# Side-chain replacements in a minibinder for a tetratricopeptide repeat protein

The target is a tetratricopeptide repeat protein from Gammaproteobacteria.

Target sequence: VEIAHFYCVLALQAMGSDDLDRVMSLLKRADAADKQCARVSIMFGRIYMAQNDYAKAAESLQRVLSQDKELVSETLPMLQECYTHLPE

Starting binder: GSSIIVEVTTENGITVRLYDDGNPILEGVIKSRDELKDILMEIAETFKAKYMPNGKLSSISKNRAFVKALMRLEDEVEPKLAQ

In silico complex, binder last:
């Protein structure tokens, strides 16, 4: 069982309790356990999008493009959405 | 503005060329969906190094343009691989 996956599951559970500090702490632990885990980058991206921080969301989601080629196609529309909210 | 141009030709397989403000940055032949994914990742790594140093956006317009270019490249190549 991968340690990064474990922390991602805990982070998802913490989102249900609206404890953003705990969610971010768990995701940081997941990231430390596996710098190549695209799931972690996607979760950061979704959280930043929910906070309307589209610059940080884009920075997180673009990591996916270098982490997992199988997730590129589904990540690109999320990135495009982020950039529609950012100034030219 | 930012000019990221995708050129796809089919004379001898599916050949992709990418230009950043007229400068060639990548040329590749795509024979499979797996190779398409490899090329998309290679382009993304190149742009990340250039326009997202240290994980921070250095040019919103360039990063926006490259995302549009990747989506266009995928849209143009995917149907040709199905043939």
């Amino acid at each position: 069982v991968e340690i990064a996956h474990f922390y991602c599951v805990l982070a998802l559970q913490a989102m249900g309790s609206d404890d953003l500090d705990r969610v971010m702490s768990l995701l940081k632990r997941a990231d430390a356990a596996d710098k190549q885990c695209a799931r972690v980058s996607i979760m950061f991206g979704r959280i930043y999008m929910a906070q309307n921080d589209y610059a940080k969301a884009a920075e997180s989601l673009q990591r996916v493009l270098s982490q997992d080629k199988e997730l590129v196609s589904e990540t690109l529309p999320m990135l495009q959405e982020c950039y529609t909210h950012l100034p030219e | 503005g930012s000019s990221i141009i995708v050129e796809v030709t089919t004379e001898n397989g599916i050949t992709v060329r990418l230009y950043d403000d007229g400068n060639p940055i990548l040329e590749g032949v795509i024979k499979s969906r797996d190779e398409l994914k490899d090329i998309l990742m290679e382009i993304a790594e190149t742009f990340k190094a250039k326009y997202m140093p240290n994980g921070k956006l250095s040019s919103i317009s360039k990063n926006r343009a490259f995302v549009k270019a990747l989506m266009r490249l995928e849209d143009e190549v995917e149907p040709k691989l199905a043939q």

All structures and binding outcomes here were computed, not measured in experiments.

## 1. Position 60

Aspartate in place of Ile60, in the binder's second helix, was predicted to be very harmful. Isoleucine had rested against the target's Pro87, and the variant could not be placed reliably on the target. A charged carboxylate was probably a poor partner for proline's nonpolar ring.

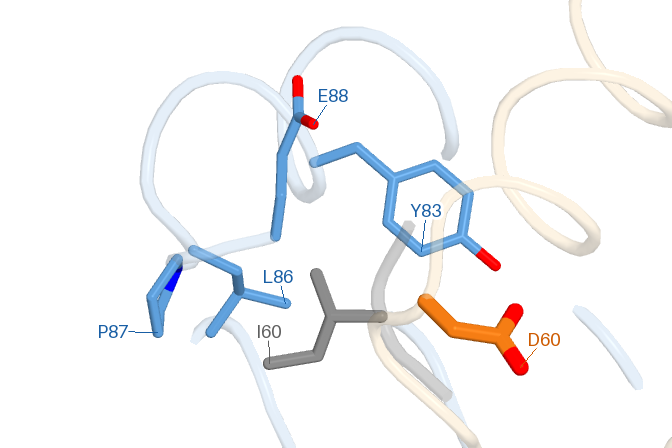
Aspartate in place of Ile60 near target Tyr83, Leu86, Pro87 and Glu88, with the old side chain gray, the new one orange and target residues blue. The close-ups each come from a single predicted structure, whose polar contacts are dashed; some don't hold up in repeat predictions, and the text doesn't count them.

## 2. Position 68

Arginine in place of Lys68, also in the second helix, was predicted to be harmless. Neither side chain touched the target consistently, and the positive charge was preserved. Without a gain, the parent sequence stayed unchanged.

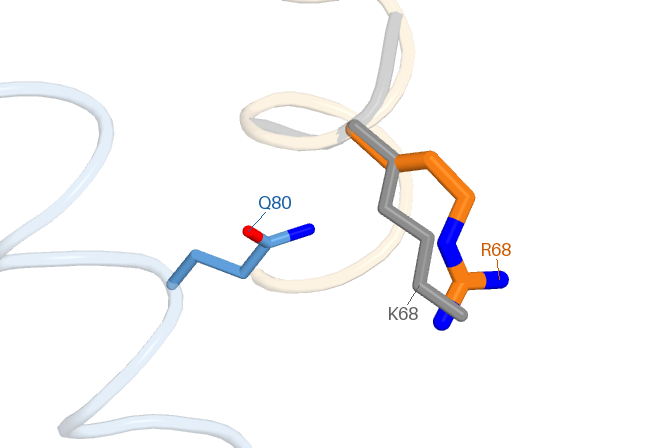
Arginine in place of Lys68, shown with target Gln80.

## 3. Positions 44 and 71

Valines in place of first-helix Ala44 and second-helix Met71 gave a large predicted loss. Val44 added target Ser66 to alanine's contact with Leu65, while Val71 kept target Leu76 and Gln80 but lost Pro77.

Binder Ile60 gained target Tyr83, but binder Asp34, Leu40 and Glu45 lost their links to target Lys69, Val72 and Ser66, respectively. The first helix may have shifted, though neither replacement could be blamed individually.

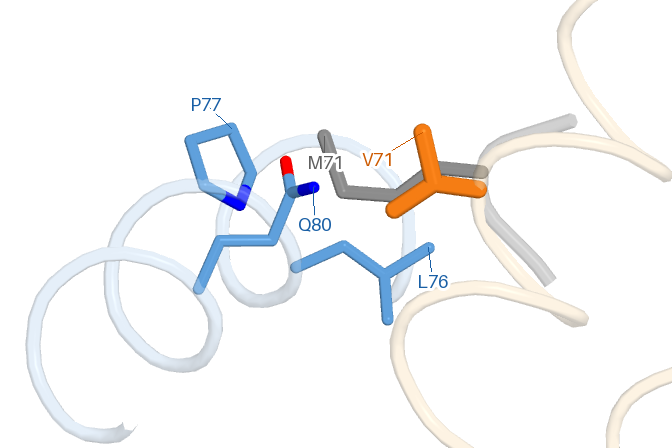
Valine in place of Met71, with target Leu76, Pro77 and Gln80.

## 4. Positions 60 and 67

Methionine in place of Ile60 and alanine in place of Val67 were predicted to destabilize the complex severely. No dependable binding arrangement emerged. In the parent sequence, Ile60 had met target Pro87, and Val67 had nestled against target Leu79, Gln80 and Tyr83. Alanine may have left that patch underfilled, but its effect was not isolated.

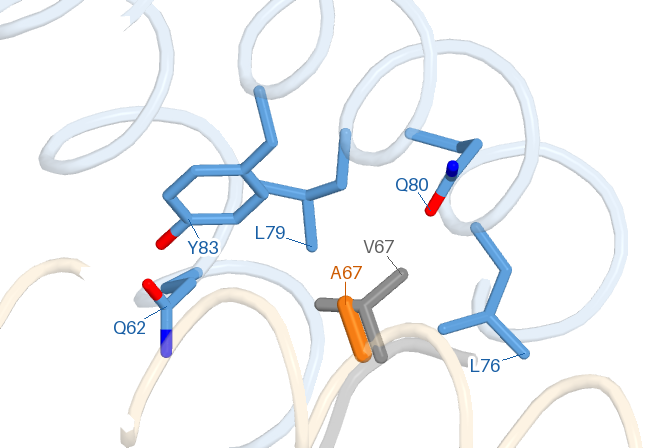
Alanine in place of Val67, with target Gln62, Leu76, Leu79, Gln80 and Tyr83.

## 5. Positions 63 and 74

With leucine in place of Asn63 and alanine in place of Glu74, the design was expected to be a much weaker binder, and its position on the target became uncertain. Along the second helix, Asn63 had hydrogen-bonded to target Gln62 and touched Tyr83, while Glu74 had hydrogen-bonded to target Ser73. Neither new side chain could form such bonds, although either change might have caused the loss.

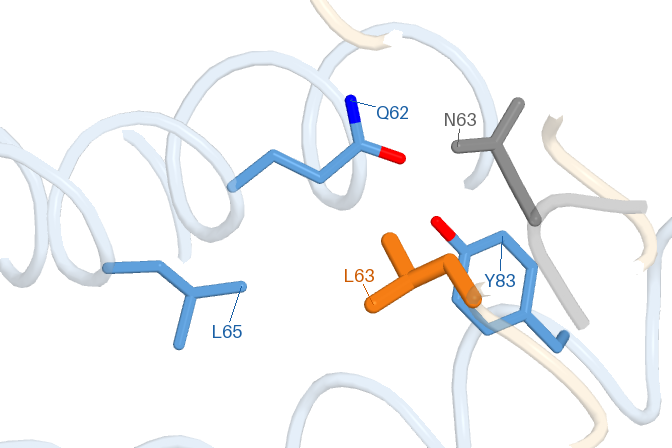
Leucine in place of Asn63, with target Gln62, Leu65 and Tyr83.

## 6. Position 57

Isoleucine in place of Leu57, in the loop between the binder's helices, was predicted to be helpful. It kept leucine's backbone hydrogen bond to target Glu59 and its contacts with Glu59 and Tyr83, but no longer reached Ala55. Those contacts did not explain the gain; branching nearer the backbone may have steadied the loop. This variant became the parent sequence.

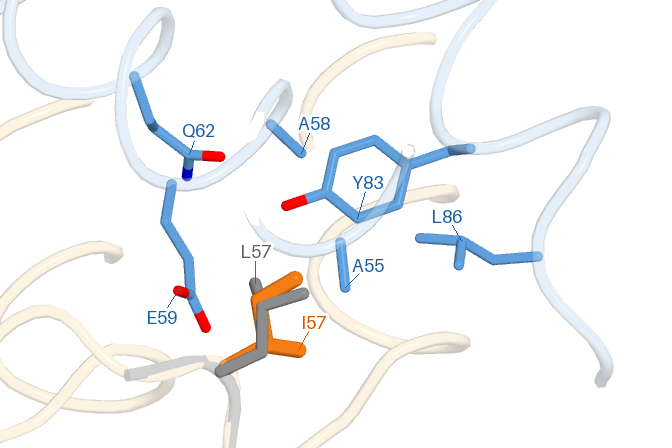
Isoleucine in place of Leu57, with target Ala55, Ala58, Glu59, Gln62, Tyr83 and Leu86.

## 7. Position 41

Serine in place of first-helix Met41 left predicted binding about the same and was not kept. Methionine had stretched across target Leu65, Ser66, Asp68 and Lys69, whereas serine hydrogen-bonded to the Leu65 backbone. The new bond perhaps offset both the reduced packing and the loss of binder Lys48's hydrogen bond to target Ser66.

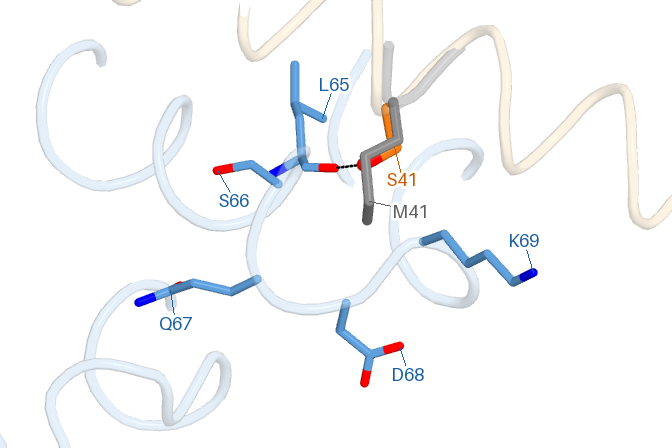
Serine in place of Met41, with target Leu65, Ser66, Gln67, Asp68 and Lys69.

## 8. Positions 38 and 70

Glutamate in place of Asp38, together with phenylalanine in place of Leu70, was predicted to be very harmful. On the first helix, Glu38 preserved the salt bridge to target Lys69. On the second, Phe70 reached beyond leucine's partner, target Leu76, to Leu65 and Val72.

However, binder Asp34 lost its salt bridge to target Lys69, and binder Leu40 and Met41 parted from target Val72 and Asp68, respectively. The bulky ring may have displaced the first helix, but it was not tested alone.

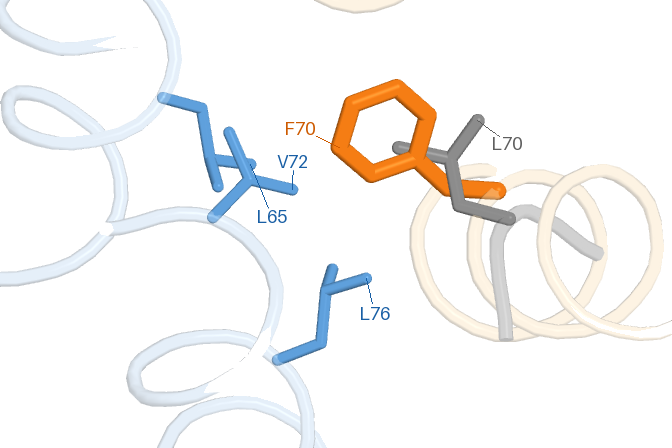
Phenylalanine in place of Leu70, with target Leu65, Val72 and Leu76.

## 9. Position 55

Lysine in place of Gly55, in the binder's loop, brought a large predicted loss. Glycine had only grazed target Glu59. Although lysine offered a complementary charge, the variant had no credible modelled placement on the target.

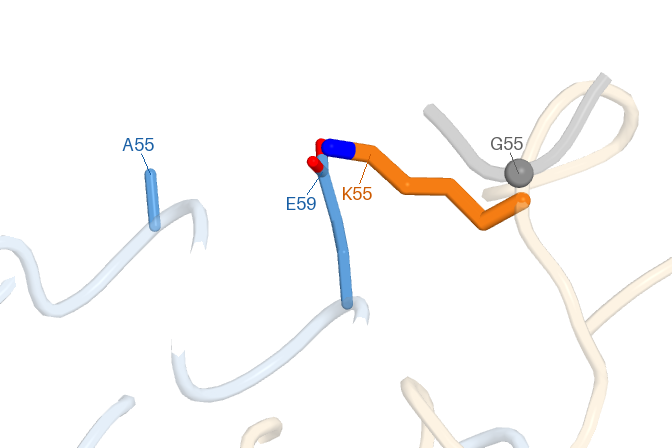
Lysine in place of Gly55, with the variant overlaid on the parent's pose near target Ala55 and Glu59.

## 10. Position 55

Serine in place of Gly55 was predicted to destabilize the complex greatly, again leaving no reliable pose. The faint contact with target Glu59 could hardly explain this. Since both a small neutral side chain and a long charged one fared badly, the loop probably needed a backbone conformation that glycine adopts most easily.

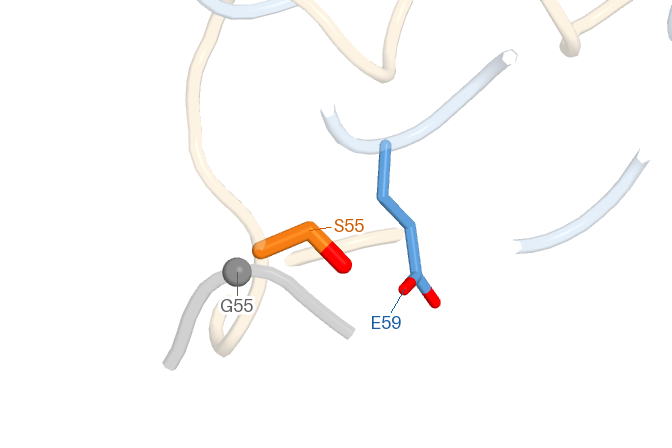
Serine in place of Gly55, with the variant overlaid on the parent's pose near target Glu59.

## 11. Positions 44 and 64

Isoleucine in place of Ala44 and methionine in place of Arg64 made for a much weaker predicted binder, without a trustworthy docked structure. Ala44 had sat against target Leu65. Arg64, in the second helix, had leaned on target Tyr83, hydrogen-bonded to the backbones of Tyr83 and Leu86, and formed a salt bridge with Glu88. Crowding at binder position 44, lost charge at 64, or both could have been responsible.

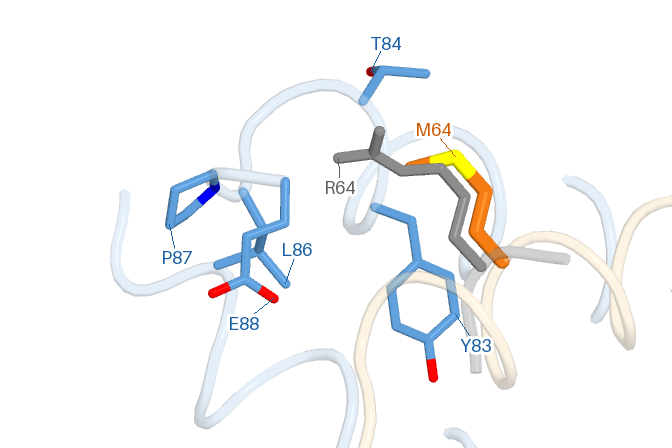
Methionine in place of Arg64, with target Tyr83, Thr84, Leu86, Pro87 and Glu88.

## 12. Position 56

Arginine in place of Lys56 was predicted to be harmless but was not adopted. Both positively charged loop residues merely brushed target Glu59. Binder Lys48 lost its hydrogen bond to target Ser66 at no evident cost.

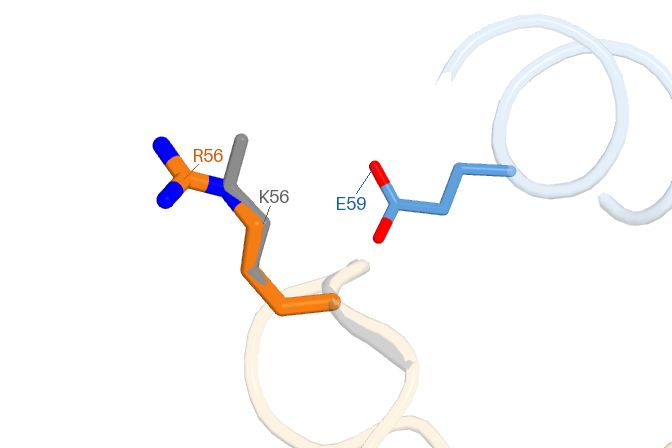
Arginine in place of Lys56, with target Glu59.

## 13. Position 45

Valine in place of first-helix Glu45 produced neither a predicted gain nor a loss, so the parent sequence stood. Both side chains lay against target Ser66, suggesting that this contact did not require a charge. Binder Lys48's bond to that serine again disappeared.

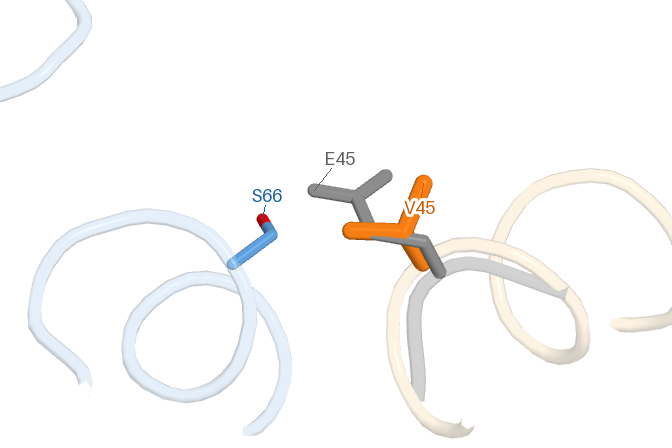
Valine in place of Glu45, with target Ser66.

## 14. Positions 48 and 64

Glutamine in place of Lys48 and lysine in place of Arg64 were together predicted to stabilize the complex. On the first helix, Lys48's hydrogen bond to target Ser66 gave way to Gln48 lying against target Gln62 and bonding to its backbone and side chain. An amide suits this role because it both donates and accepts hydrogen bonds.

Lys64 gave up arginine's bonds to the target backbone but retained the Tyr83 contact and Glu88 salt bridge. Binder Ile60 and Ser61 also gained contact with target Glu88. The credit could not be divided, and both replacements entered the parent sequence.

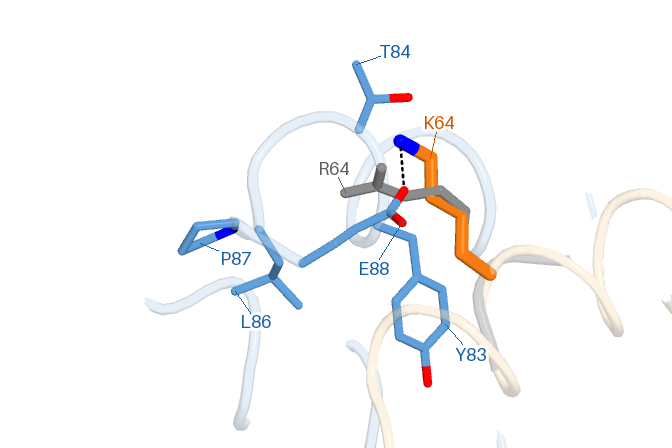
Lysine in place of Arg64, with target Tyr83, Thr84, Leu86, Pro87 and Glu88.

## 15. Positions 48 and 70

Leucine in place of Gln48, with phenylalanine in place of Leu70, caused a large predicted loss. The model could not settle on a binding mode. Leucine could not reproduce glutamine's hydrogen bonds to target Gln62, and phenylalanine added bulk where Leu70 had met target Leu76. Phe70 had also featured in trial 8, making it suspect, though never on its own.

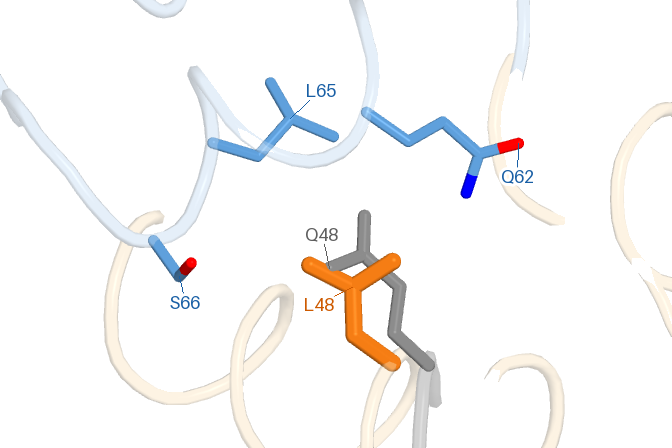
Leucine in place of Gln48, with target Gln62, Leu65 and Ser66.

## 16. Position 60

Valine in place of Ile60 was predicted to be harmless and was not carried forward. It kept contact with target Leu86 and Glu88 but lost Pro87, while binder Gln48 lost a hydrogen bond to target Gln62. Set beside aspartate in trial 1, this suggested that nonpolar character mattered more than reaching the proline.

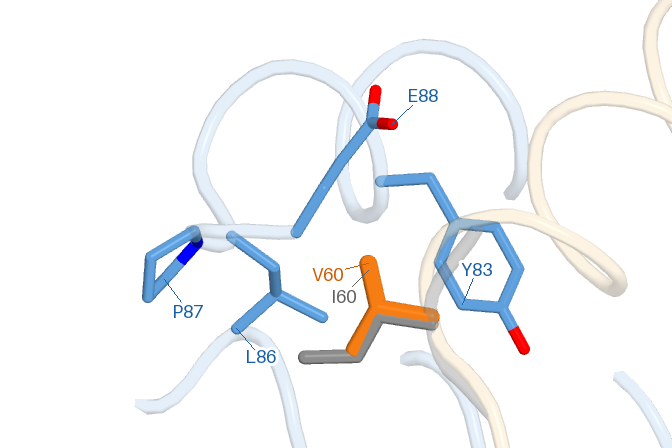
Valine in place of Ile60, with target Tyr83, Leu86, Pro87 and Glu88.

## 17. Positions 61 and 63

Lysine in place of Ser61 and glycine in place of Asn63 left predicted affinity essentially unchanged, and neither was retained. Lys61 touched target Glu88 as serine had, without a salt bridge. Gly63 lost the hydrogen bond to target Gln62 and only skimmed Tyr83.

Binder Gln48 shifted from target Gln62 to bond with Ser66, and binder Met41 lost target Leu65. New contacts of binder Phe47 with target Gln62, and binder Lys56 with target Glu59, may have compensated. Asn63 thus appeared dispensable in this setting.

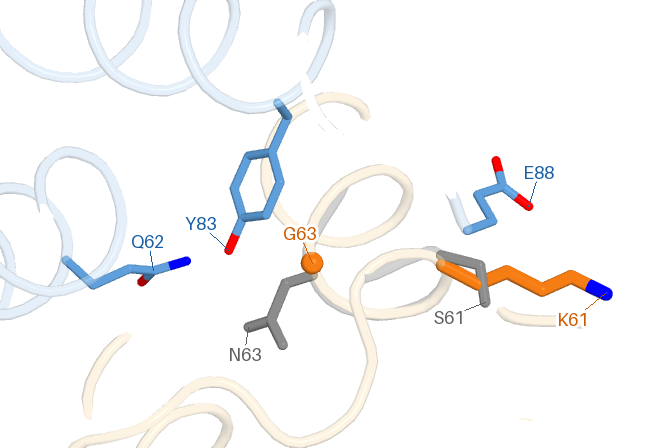
Glycine in place of Asn63 and lysine in place of Ser61, with target Gln62, Tyr83 and Glu88.

## 18. Positions 58 and 71

Lysine in place of Ser58 and leucine in place of Met71 were predicted to be harmless, leaving the parent sequence as it was. Neither residue at loop position 58 engaged the target persistently. Leu71 matched methionine's contacts with target Leu76, Pro77 and Gln80, which the shorter valine had not. Binder Lys64 gained packing against target Glu88, while binder Phe66 lost target Leu65.

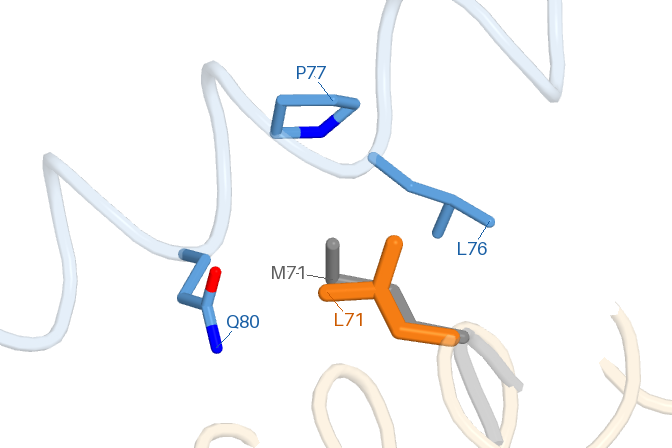
Leucine in place of Met71, with target Leu76, Pro77 and Gln80.

## What the predictions favored

The best design came from trial 14 and carried glutamine in place of Lys48, isoleucine in place of Leu57 and lysine in place of Arg64. It was expected to be a much stronger binder than the starting design, and its interface was modelled with confidence.

Final binder: GSSIIVEVTTENGITVRLYDDGNPILEGVIKSRDELKDILMEIAETFQAKYMPNGKISSISKNKAFVKALMRLEDEVEPKLAQ

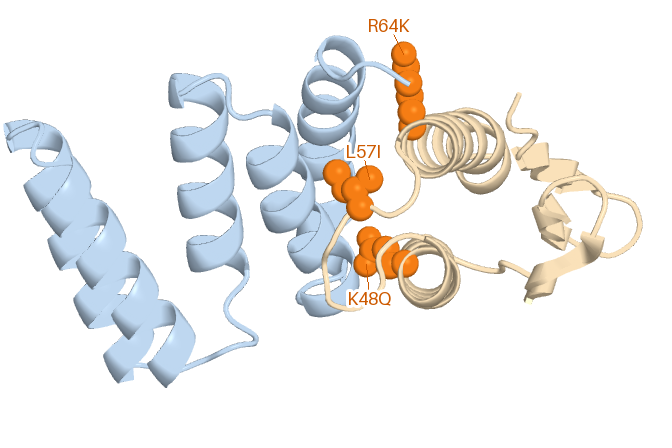
The final complex, with the target pale blue, the binder pale orange and side chains that differ from the start as orange spheres.

The predictions favored a nonpolar centre, with binder Leu40, Ala44, Val67, Leu70 and methionine or leucine at 71 covering target Leu65, Val72, Leu76, Pro77, Leu79 and Tyr83. Branched nonpolar residues suited binder positions 57 (isoleucine) and 60 (isoleucine or valine). Around these, binder Asp34 and Asp38 paired with target Lys69, and binder Lys37, Lys56 and Lys64 with target Glu70, Glu59 and Glu88, respectively. Binder Gln48 and Glu74 supplied hydrogen bonds to target Gln62 and Ser73. Binder positions 41, 45, 56, 58, 61, 63 and 68 tolerated at least one alternative.

The clearest things to avoid in the binder were replacing Gly55 and putting aspartate at 60. Less certainly, because the evidence came from paired replacements, the predictions disfavored extra bulk at 44 or 70, alanine at 67 or 74, valine at 71, and nonpolar side chains at 48, 63 or 64.